# Nanobody variants against a cyanobacterial PqqD family protein

The target was the HPr-rel-A system PqqD family protein from Cyanophyceae.

Target sequence: MSPLSSLTISNDGFAFNVTTGESYTLNRCAQMVLHRLRSSETQEQIVQAIASEFGMAQGIVERDVADFFQQLHRLGFAGANS

Starting nanobody (VHH): EVQLVESGGGVVQPGGSLRLSCAASGFTIDSYSMYWYRQAAGIERELIAYISNYGDTHYVDSVKGRFTISRDNSENTMYLQMNSLRAEDTGLYYCARPIRPGLFEISPLRALAHWGQGTLVTVSS

Here is the predicted structure of the unmutated complex.
Amino acid sequence: MSPLSSLTISNDGFAFNVTTGESYTLNRCAQMVLHRLRSSETQEQIVQAIASEFGMAQGIVERDVADFFQQLHRLGFAGANS
Amino acid sequence: EVQLVESGGGVVQPGGSLRLSCAASGFTIDSYSMYWYRQAAGIERELIAYISNYGDTHYVDSVKGRFTISRDNSENTMYLQMNSLRAEDTGLYYCARPIRPGLFEISPLRALAHWGQGTLVTVSS
């Protein structure tokens, strides 16, 4: 498992895992979530911010955020909360 | 079977316009973030734009203000309107779909699930 800090994220929608050498694409919304995590926001704070910004129901955003954290785990990254 | 078919490429003069299409089959285009990439000769594919499943758009700085991404869910087709074309815009343009649907997407580059065959854009005088 790699820590999330192993990702170097660029503004052009690419990221690089310095530990494994793998490269990734990210959409803008994923970049926003990762930046907020690095700013020590909780999952609940992130859900509220995204729901407010996009005018979406909090439950839908919560599901999508949870799915994103599971996707990060499946890619070999340490959980967003650890 | 998931397929993506790009079209609309051609030869244009600098300052011209083209509209590219990405016709999708085997999935519903509004369930995924959808991406446009381009590849000039001798370099790696570069991301140029995407549209999220909720309609948010993003453009790299080199095309911002000149290119507009959109989609027509009833035709299951994504578009790239390219205006004020420059010689450096010449290349093979691909659309791509990630493995998973949803608002937030991260995919390994070598495991992006589906790509089209590309459509060639040539900008020359």
């Amino acid at each position: 498992m790699s820590p999330l800090s192993s990702l170097t994220i660029s503004n052009d929608g690419f990221a690089f895992n310095v530990t494994t050498g793998e490269s990734y694409t990210l959409n803008r919304c994923a970049q926003m979530v990762l930046h907020r995590l690095r700013s020590s926001e909780t999952q609940e704070q992130i859900v509220q911010a995204i729901a407010s910004e996009f005018g979406m129901a909090q439950g839908i955003v919560e599901r999508d955020v949870a799915d994103f954290f599971q996707q990060l785990h499946r890619l070999g990254f340490a959980g967003a909360n650890s | 079977e998931v397929q993506l078919v790009e079209s609309g490429g051609g030869v244009v003069q600098p300052g011209g316009s083209l509209r590219l299409s990405c016709a999708a089959s085997g999935f519903t285009i509004d369930s995924y973030s959808m991406y446009w990439y381009r590849q000039a000769a001798g370099i790696e594919r570069e991301l140029i734009a995407y549209i999220s499943n909720y309609g948010d758009t993003h453009y790299v700085d080199s095309v911002k203000g000149r290119f507009t991404i959109s989609r027509d869910n009833s035709e299951n087709t994504m578009y790239l309107q390219m205006n004020s074309l420059r010689a450096e815009d010449t290349g093979l343009y691909y659309c791509a779909r990630p493995i998973r649907p949803g608002l937030f997407e991260i995919s390994p580059l070598r495991a992006l699930a589906h790509w089209g065959q590309g459509t060639l854009v040539t900008v020359s005088s």

All structures and effects described here were predicted by a structural model and, though plausible, have not been checked by experiment.

## CDR1 and CDR3

The first candidate, D30S in the binder's CDR1 (numbered sequentially along the chain, not by an antibody scheme), left predicted binding unchanged. The swap replaced an acidic side chain with a small neutral one. Neither version could be placed on the target with confidence, so there were no contacts to compare, and the starting design remained the current lead.

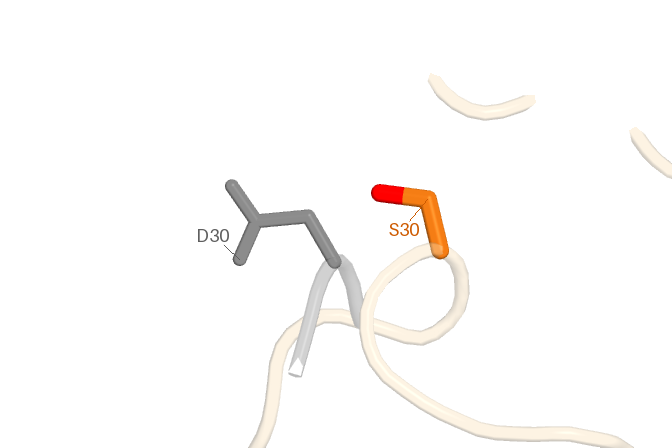
The D30S site, with no target residue near enough to draw; close-ups show the old side chain in gray, the new one in orange and any target residues in blue. Only one of the repeated predictions is pictured each time, with dashes for its possible hydrogen bonds; some don't hold up in repeat predictions, and the text doesn't count them.

E105R, in CDR3, was predicted to impair binding. It reversed a charge and lengthened the side chain, but the complex was uncertain both before and after, so no particular contact could account for the decline. The binder kept E105.

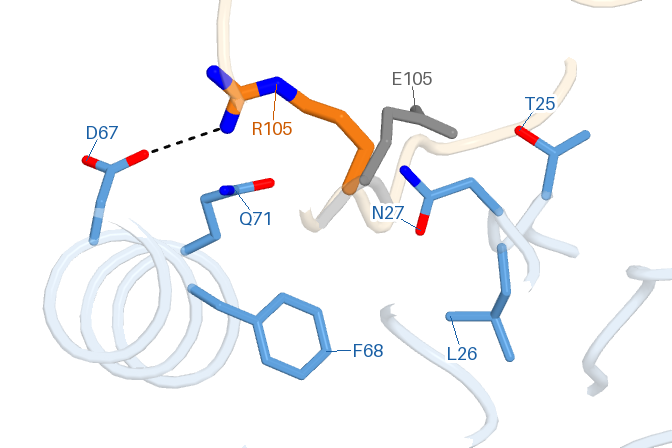
The E105R swap, with target residues T25, L26, N27, D67, F68 and Q71.

With S107Y, also in CDR3, computed binding went up sharply, and this candidate became the current lead. The nanobody now took a well-defined position, in which the backbone of Y107 formed a hydrogen bond with the backbone of target T25. Serine has the same backbone groups, so that bond alone did not explain the gain. Tyrosine is common in β-strands, and it may have favored an extended loop conformation able to pair with the target strand that carries T25.

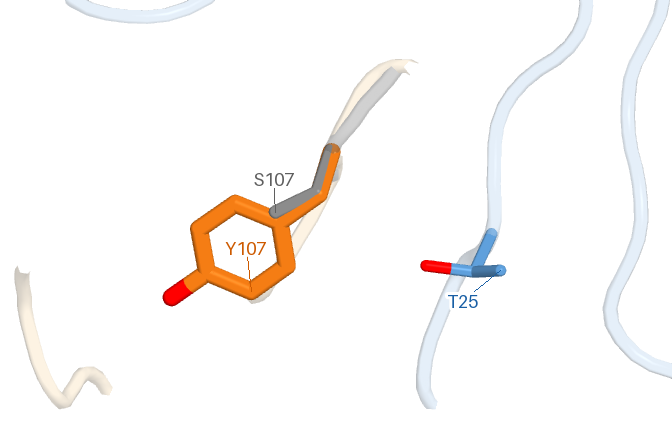
The S107Y swap beside target T25.

## Loop contacts around target T25 and the helices

Y54F, in CDR2, was predicted to improve binding and was carried forward. Both rings rested against target N27, R28 and C29, where a helix begins, and they differed only by the tyrosine hydroxyl. Elsewhere, a close approach between two positive charges, binder R100 and target R74, disappeared. Relief of that repulsion may have helped, as may a more hydrophobic ring, but the similar local contacts left the cause open.

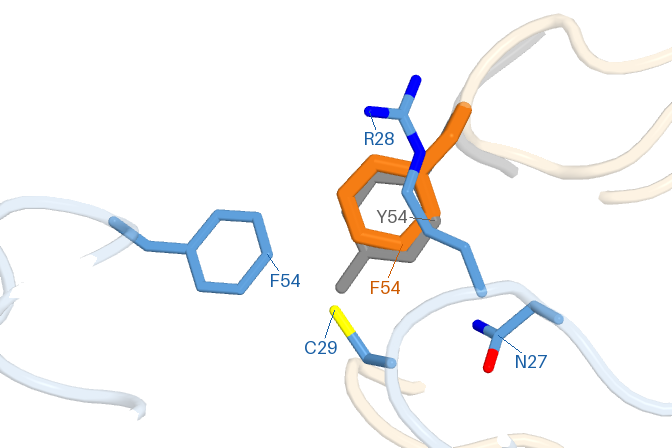
The binder's Y54F swap, with target N27, R28, C29 and the target's own F54.

The CDR3 swap I106H was predicted to be strongly deleterious and was dropped. In the current lead, I106 nestled among target Y24, F68, Q71, L72 and L75, and its backbone hydrogen-bonded to Q71. With histidine, the model no longer settled on a reliable complex. A flat, polar ring was probably a poor substitute for a branched hydrocarbon in this largely hydrophobic pocket between strand and helix.

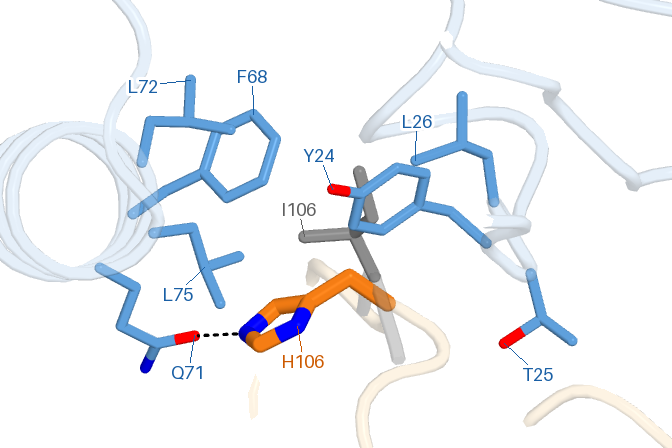
The I106H swap among target residues including Y24, F68, Q71, L72 and L75.

Computed binding went down steeply with Y35N in CDR1, so the tyrosine stayed. Y35 had both lain against target T25 and hydrogen-bonded to it, whereas the asparagine candidate had no dependable placement. Asparagine can form hydrogen bonds too, but it likely lacked the reach and the broad surface that the ring offered T25.

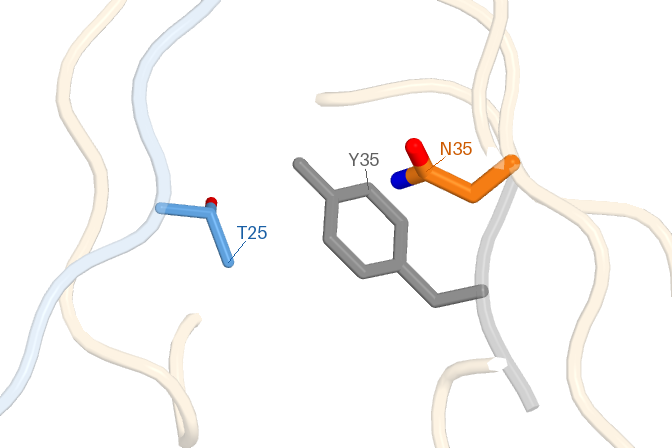
The Y35N swap next to target T25.

L103V, in CDR3, was predicted to diminish binding and was not kept. Leucine had touched target C29, M56 and D64 while its backbone bonded to N27. Valine preserved all of this except the contact with D64, and the unfavorable approach of binder R100 to target R74 returned. The shorter side chain seemed to fill the site less completely, although the charge repulsion could also have contributed.

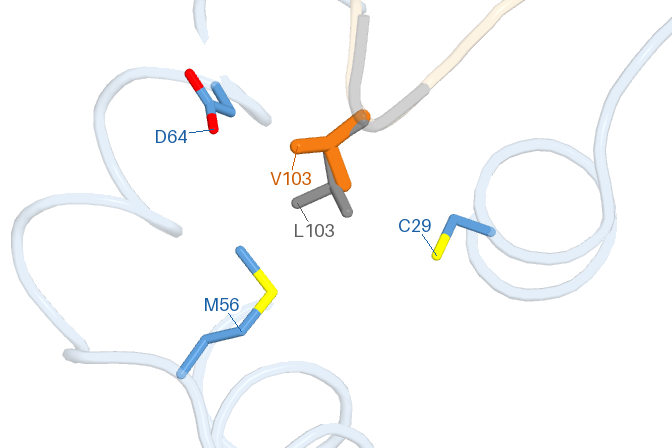
The L103V swap, with target C29, M56 and D64.

## CDR2 along target D12, G13 and F14

Predicted binding was greatly reduced by Y50L, and the current lead retained Y50. The tyrosine had covered target G13, F14 and T25 and hydrogen-bonded to the backbone of G13 and L26, bridging two strands. With leucine, the nanobody's position became uncertain. Leucine has no hydroxyl to make those bonds, which suggested that this version of the binder depended on the bridge.

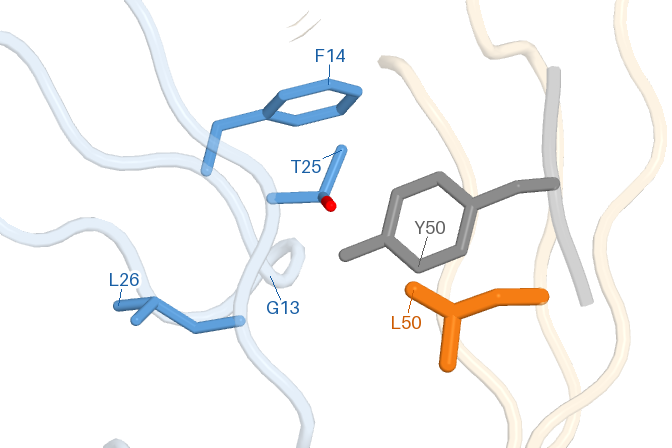
The Y50L swap, with target G13, F14, T25 and L26.

H58F was predicted to impair binding severely and was set aside. H58 had sat against target D12, G13 and F14, with a hydrogen bond to the backbone of D12, while the phenylalanine candidate gave no trustworthy arrangement. A somewhat larger, wholly nonpolar ring may have been hard to accommodate beside that acidic loop residue and its polar backbone.

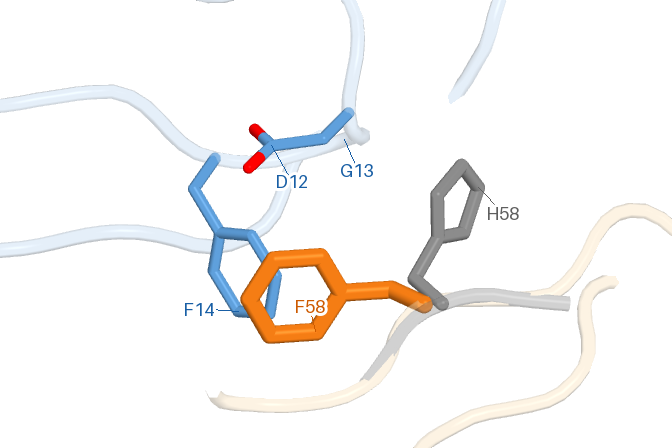
The H58F variant laid onto the earlier design's pose, with target D12, G13 and F14.

H58N, at the same position, was predicted to be neutral, and H58 stayed in the current lead. Asparagine still touched target D12 and F14 but gave up the G13 contact and the hydrogen bond to D12. That bond therefore appeared dispensable, and its loss was unlikely to be the whole explanation for H58F. Taken together, the two swaps pointed to a preference for a polar side chain of modest size.

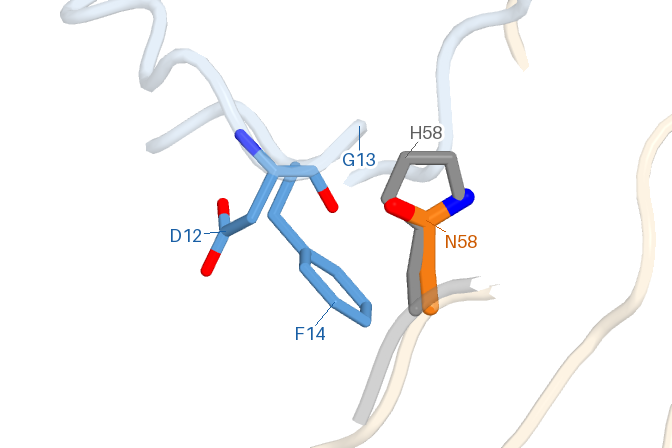
The H58N swap against target D12, G13 and F14.

## The Y24 pocket, the N27 loop and their surroundings

With I106T in CDR3, computed binding went down by a wide margin, and isoleucine was retained. Threonine kept the backbone bond to target Q71, still touched Y24 and L75, and picked up L26, but it lost the packing against F68, Q71 and L72. Nearby, binder E105 no longer rested on target N27, nor binder L109 on target Y24. Threonine is branched like isoleucine but smaller and polar. Read alongside I106H, this implied that the pocket needed a nonpolar side chain large enough to fill it.

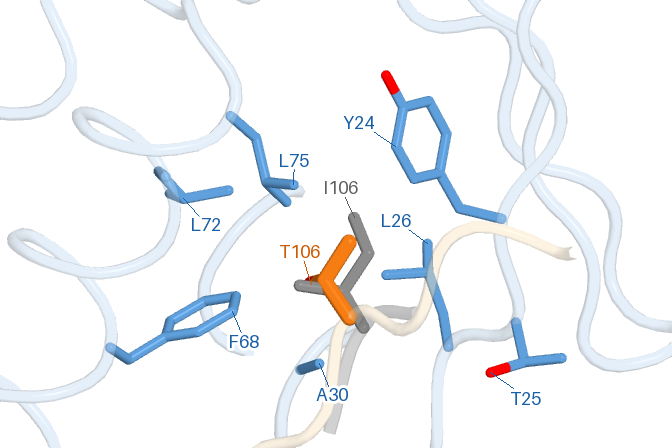
The I106T swap among target residues including Y24, L26, F68, L72 and L75.

S52D, in CDR2, was predicted to boost binding and joined S107Y/Y54F in the current lead. Serine had only grazed target N27, whereas aspartate packed against it and hydrogen-bonded to the backbone of R28. Backbone NH groups at the start of a helix lack partners within that helix, so a carboxylate was plausibly a good match here. CDR3 gained contacts as well: the backbone of binder G102 bonded to target N27, and binder I106 reached target L26. The benefit may thus have extended beyond the swapped residue.

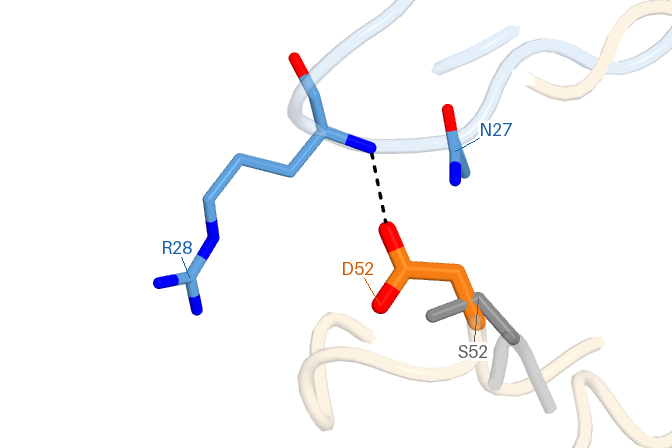
The S52D swap, with target N27 and R28.

A113G, toward the end of CDR3, made no appreciable difference to predicted binding and was not adopted. Neither alanine nor glycine kept up any contact with the target. Glycine usually makes a backbone more flexible, but any such effect was not evident in the outcome.

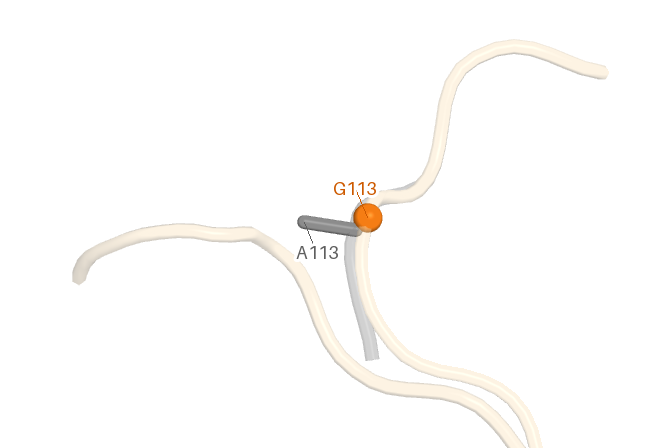
The A113G site, with no target residue close enough to be drawn.

D30S, tried this time on the S107Y/Y54F/S52D background, was again predicted to be neutral, so D30 remained. Now that the complex was well defined, a likely reason emerged: neither aspartate nor serine at this CDR1 position engaged the target in a lasting way.

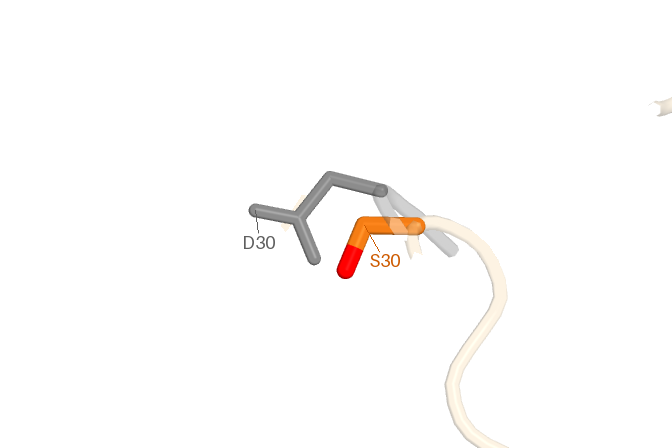
The D30S swap, with no target residue within drawing distance.

Predicted binding was essentially unchanged by T57A in CDR2, and the current lead kept its threonine. Neither side chain made a consistent contact, even though the adjacent binder residue H58 did. Belonging to a contacting loop was evidently not enough to make a side chain part of the interface.

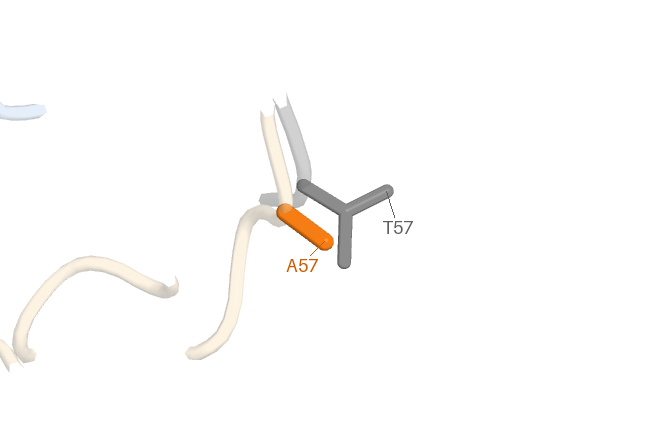
The T57A site, with no target residue near enough to show.

## CDR2 and CDR3 at target R28 and the strands

The binder swap F54E was predicted to diminish binding markedly and was rejected. In the current lead, the ring lay against target N27, R28, C29 and the target's own F54, and the residue's backbone bonded to R28. Glutamate made hydrogen bonds to the backbone of R28 and C29 but packed only against R28. The bonds from binder D52 to target R28 and from binder G102 to target N27 were lost, as was the packing of binder I106 on target Q71. The new bonds apparently could not make up for the aromatic surface, and a second carboxylate may have competed with D52 for the same helix end.

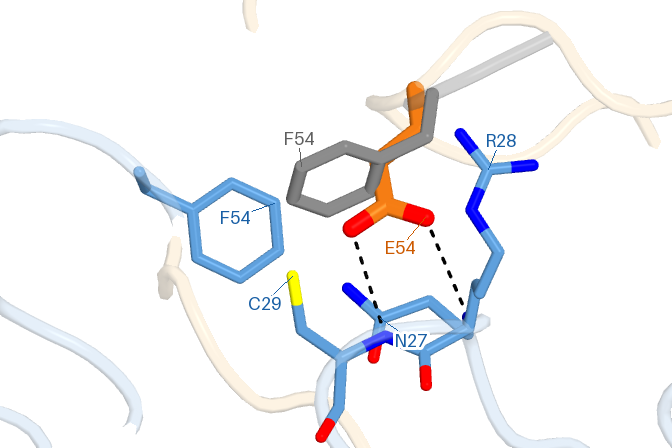
The binder's F54E swap, with target N27, R28, C29 and F54.

Y50L, repeated with D52 present, left computed binding about level, and Y50 was kept. Leucine maintained contact with target F14 and T25 but lost the G13 packing and the hydrogen bonds to the backbone of G13 and L26. The bond from binder G102 to target N27 also went. This swap had earlier been predicted to be very damaging, and the two backgrounds differed only by S52D. The extra anchoring from D52 probably made the complex less reliant on the tyrosine, a reminder that a swap's effect can depend on the rest of the interface.

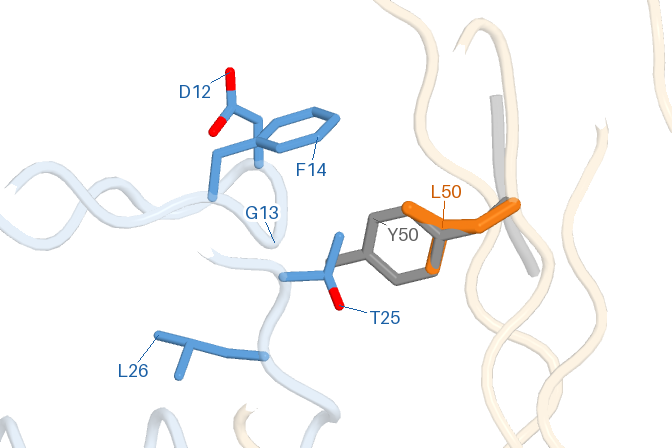
The Y50L swap, with target D12, G13, F14, T25 and L26.

L109V, in CDR3, was predicted to be neutral and was not carried forward. Both residues paired backbone to backbone with target S23 and leaned on S23 and Y24. Unlike at binder position 103, valine reproduced all of leucine's contacts, which likely explained why the shorter side chain was tolerated.

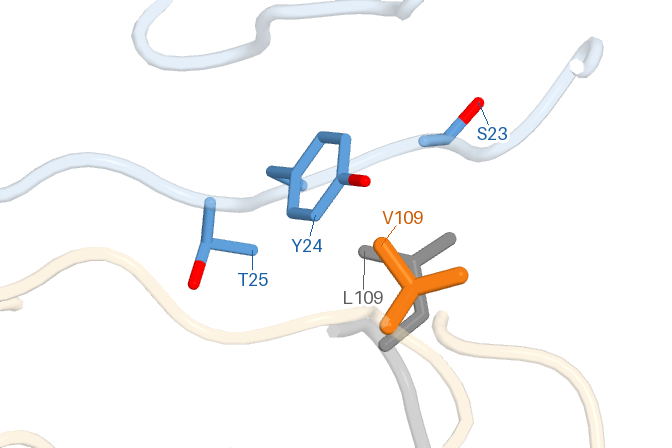
The L109V swap alongside target S23, Y24 and T25.

## The whole interface

The best design overall was Y54F/S52D/S107Y. Its predicted binding was far better than that of the starting design, and its interface was modelled with confidence.

Final sequence: EVQLVESGGGVVQPGGSLRLSCAASGFTIDSYSMYWYRQAAGIERELIAYIDNFGDTHYVDSVKGRFTISRDNSENTMYLQMNSLRAEDTGLYYCARPIRPGLFEIYPLRALAHWGQGTLVTVSS

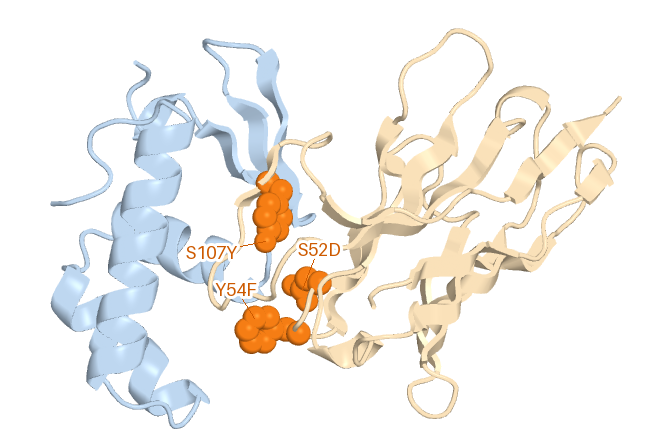
The whole final complex, with the target in pale blue, the binder in pale orange and the side chains that differ from the start as orange spheres.

The predictions favored a CDR3 that ran along the target's S23 to N27 segment, with binder E105, Y107 and L109 pairing through their backbones with target N27, T25 and S23, respectively. Tyrosine was much preferred to serine at 107, while 109 accepted leucine or valine. Hydrophobic side chains from the same loop met the helices: isoleucine at 106 in the pocket lined by target Y24, L26, F68, L72 and L75, and leucine rather than valine at 103. Binder F104 also lay against a broad patch including target V33, I50, V65 and F68, though it was never varied.

Outside CDR3, the predictions favored aspartate at 52 and a nonpolar aromatic ring at 54, both near the helix beginning at target R28, together with tyrosine at 35 against target T25 and a compact polar residue, histidine or asparagine, at 58. Tyrosine was the safer choice at 50, since leucine was tolerated only alongside D52. Salt bridges from binder D56 to target R28 and from binder K64 to target D12 were present but untested, and binder positions 30, 57 and 113 were indifferent to the swaps tried.

The changes to avoid, on these predictions, were polar residues at 106, glutamate at 54, asparagine at 35, phenylalanine at 58 and a shortened side chain at 103. Arginine at 105 was also disfavored, though it was tried only on a design whose placement was uncertain.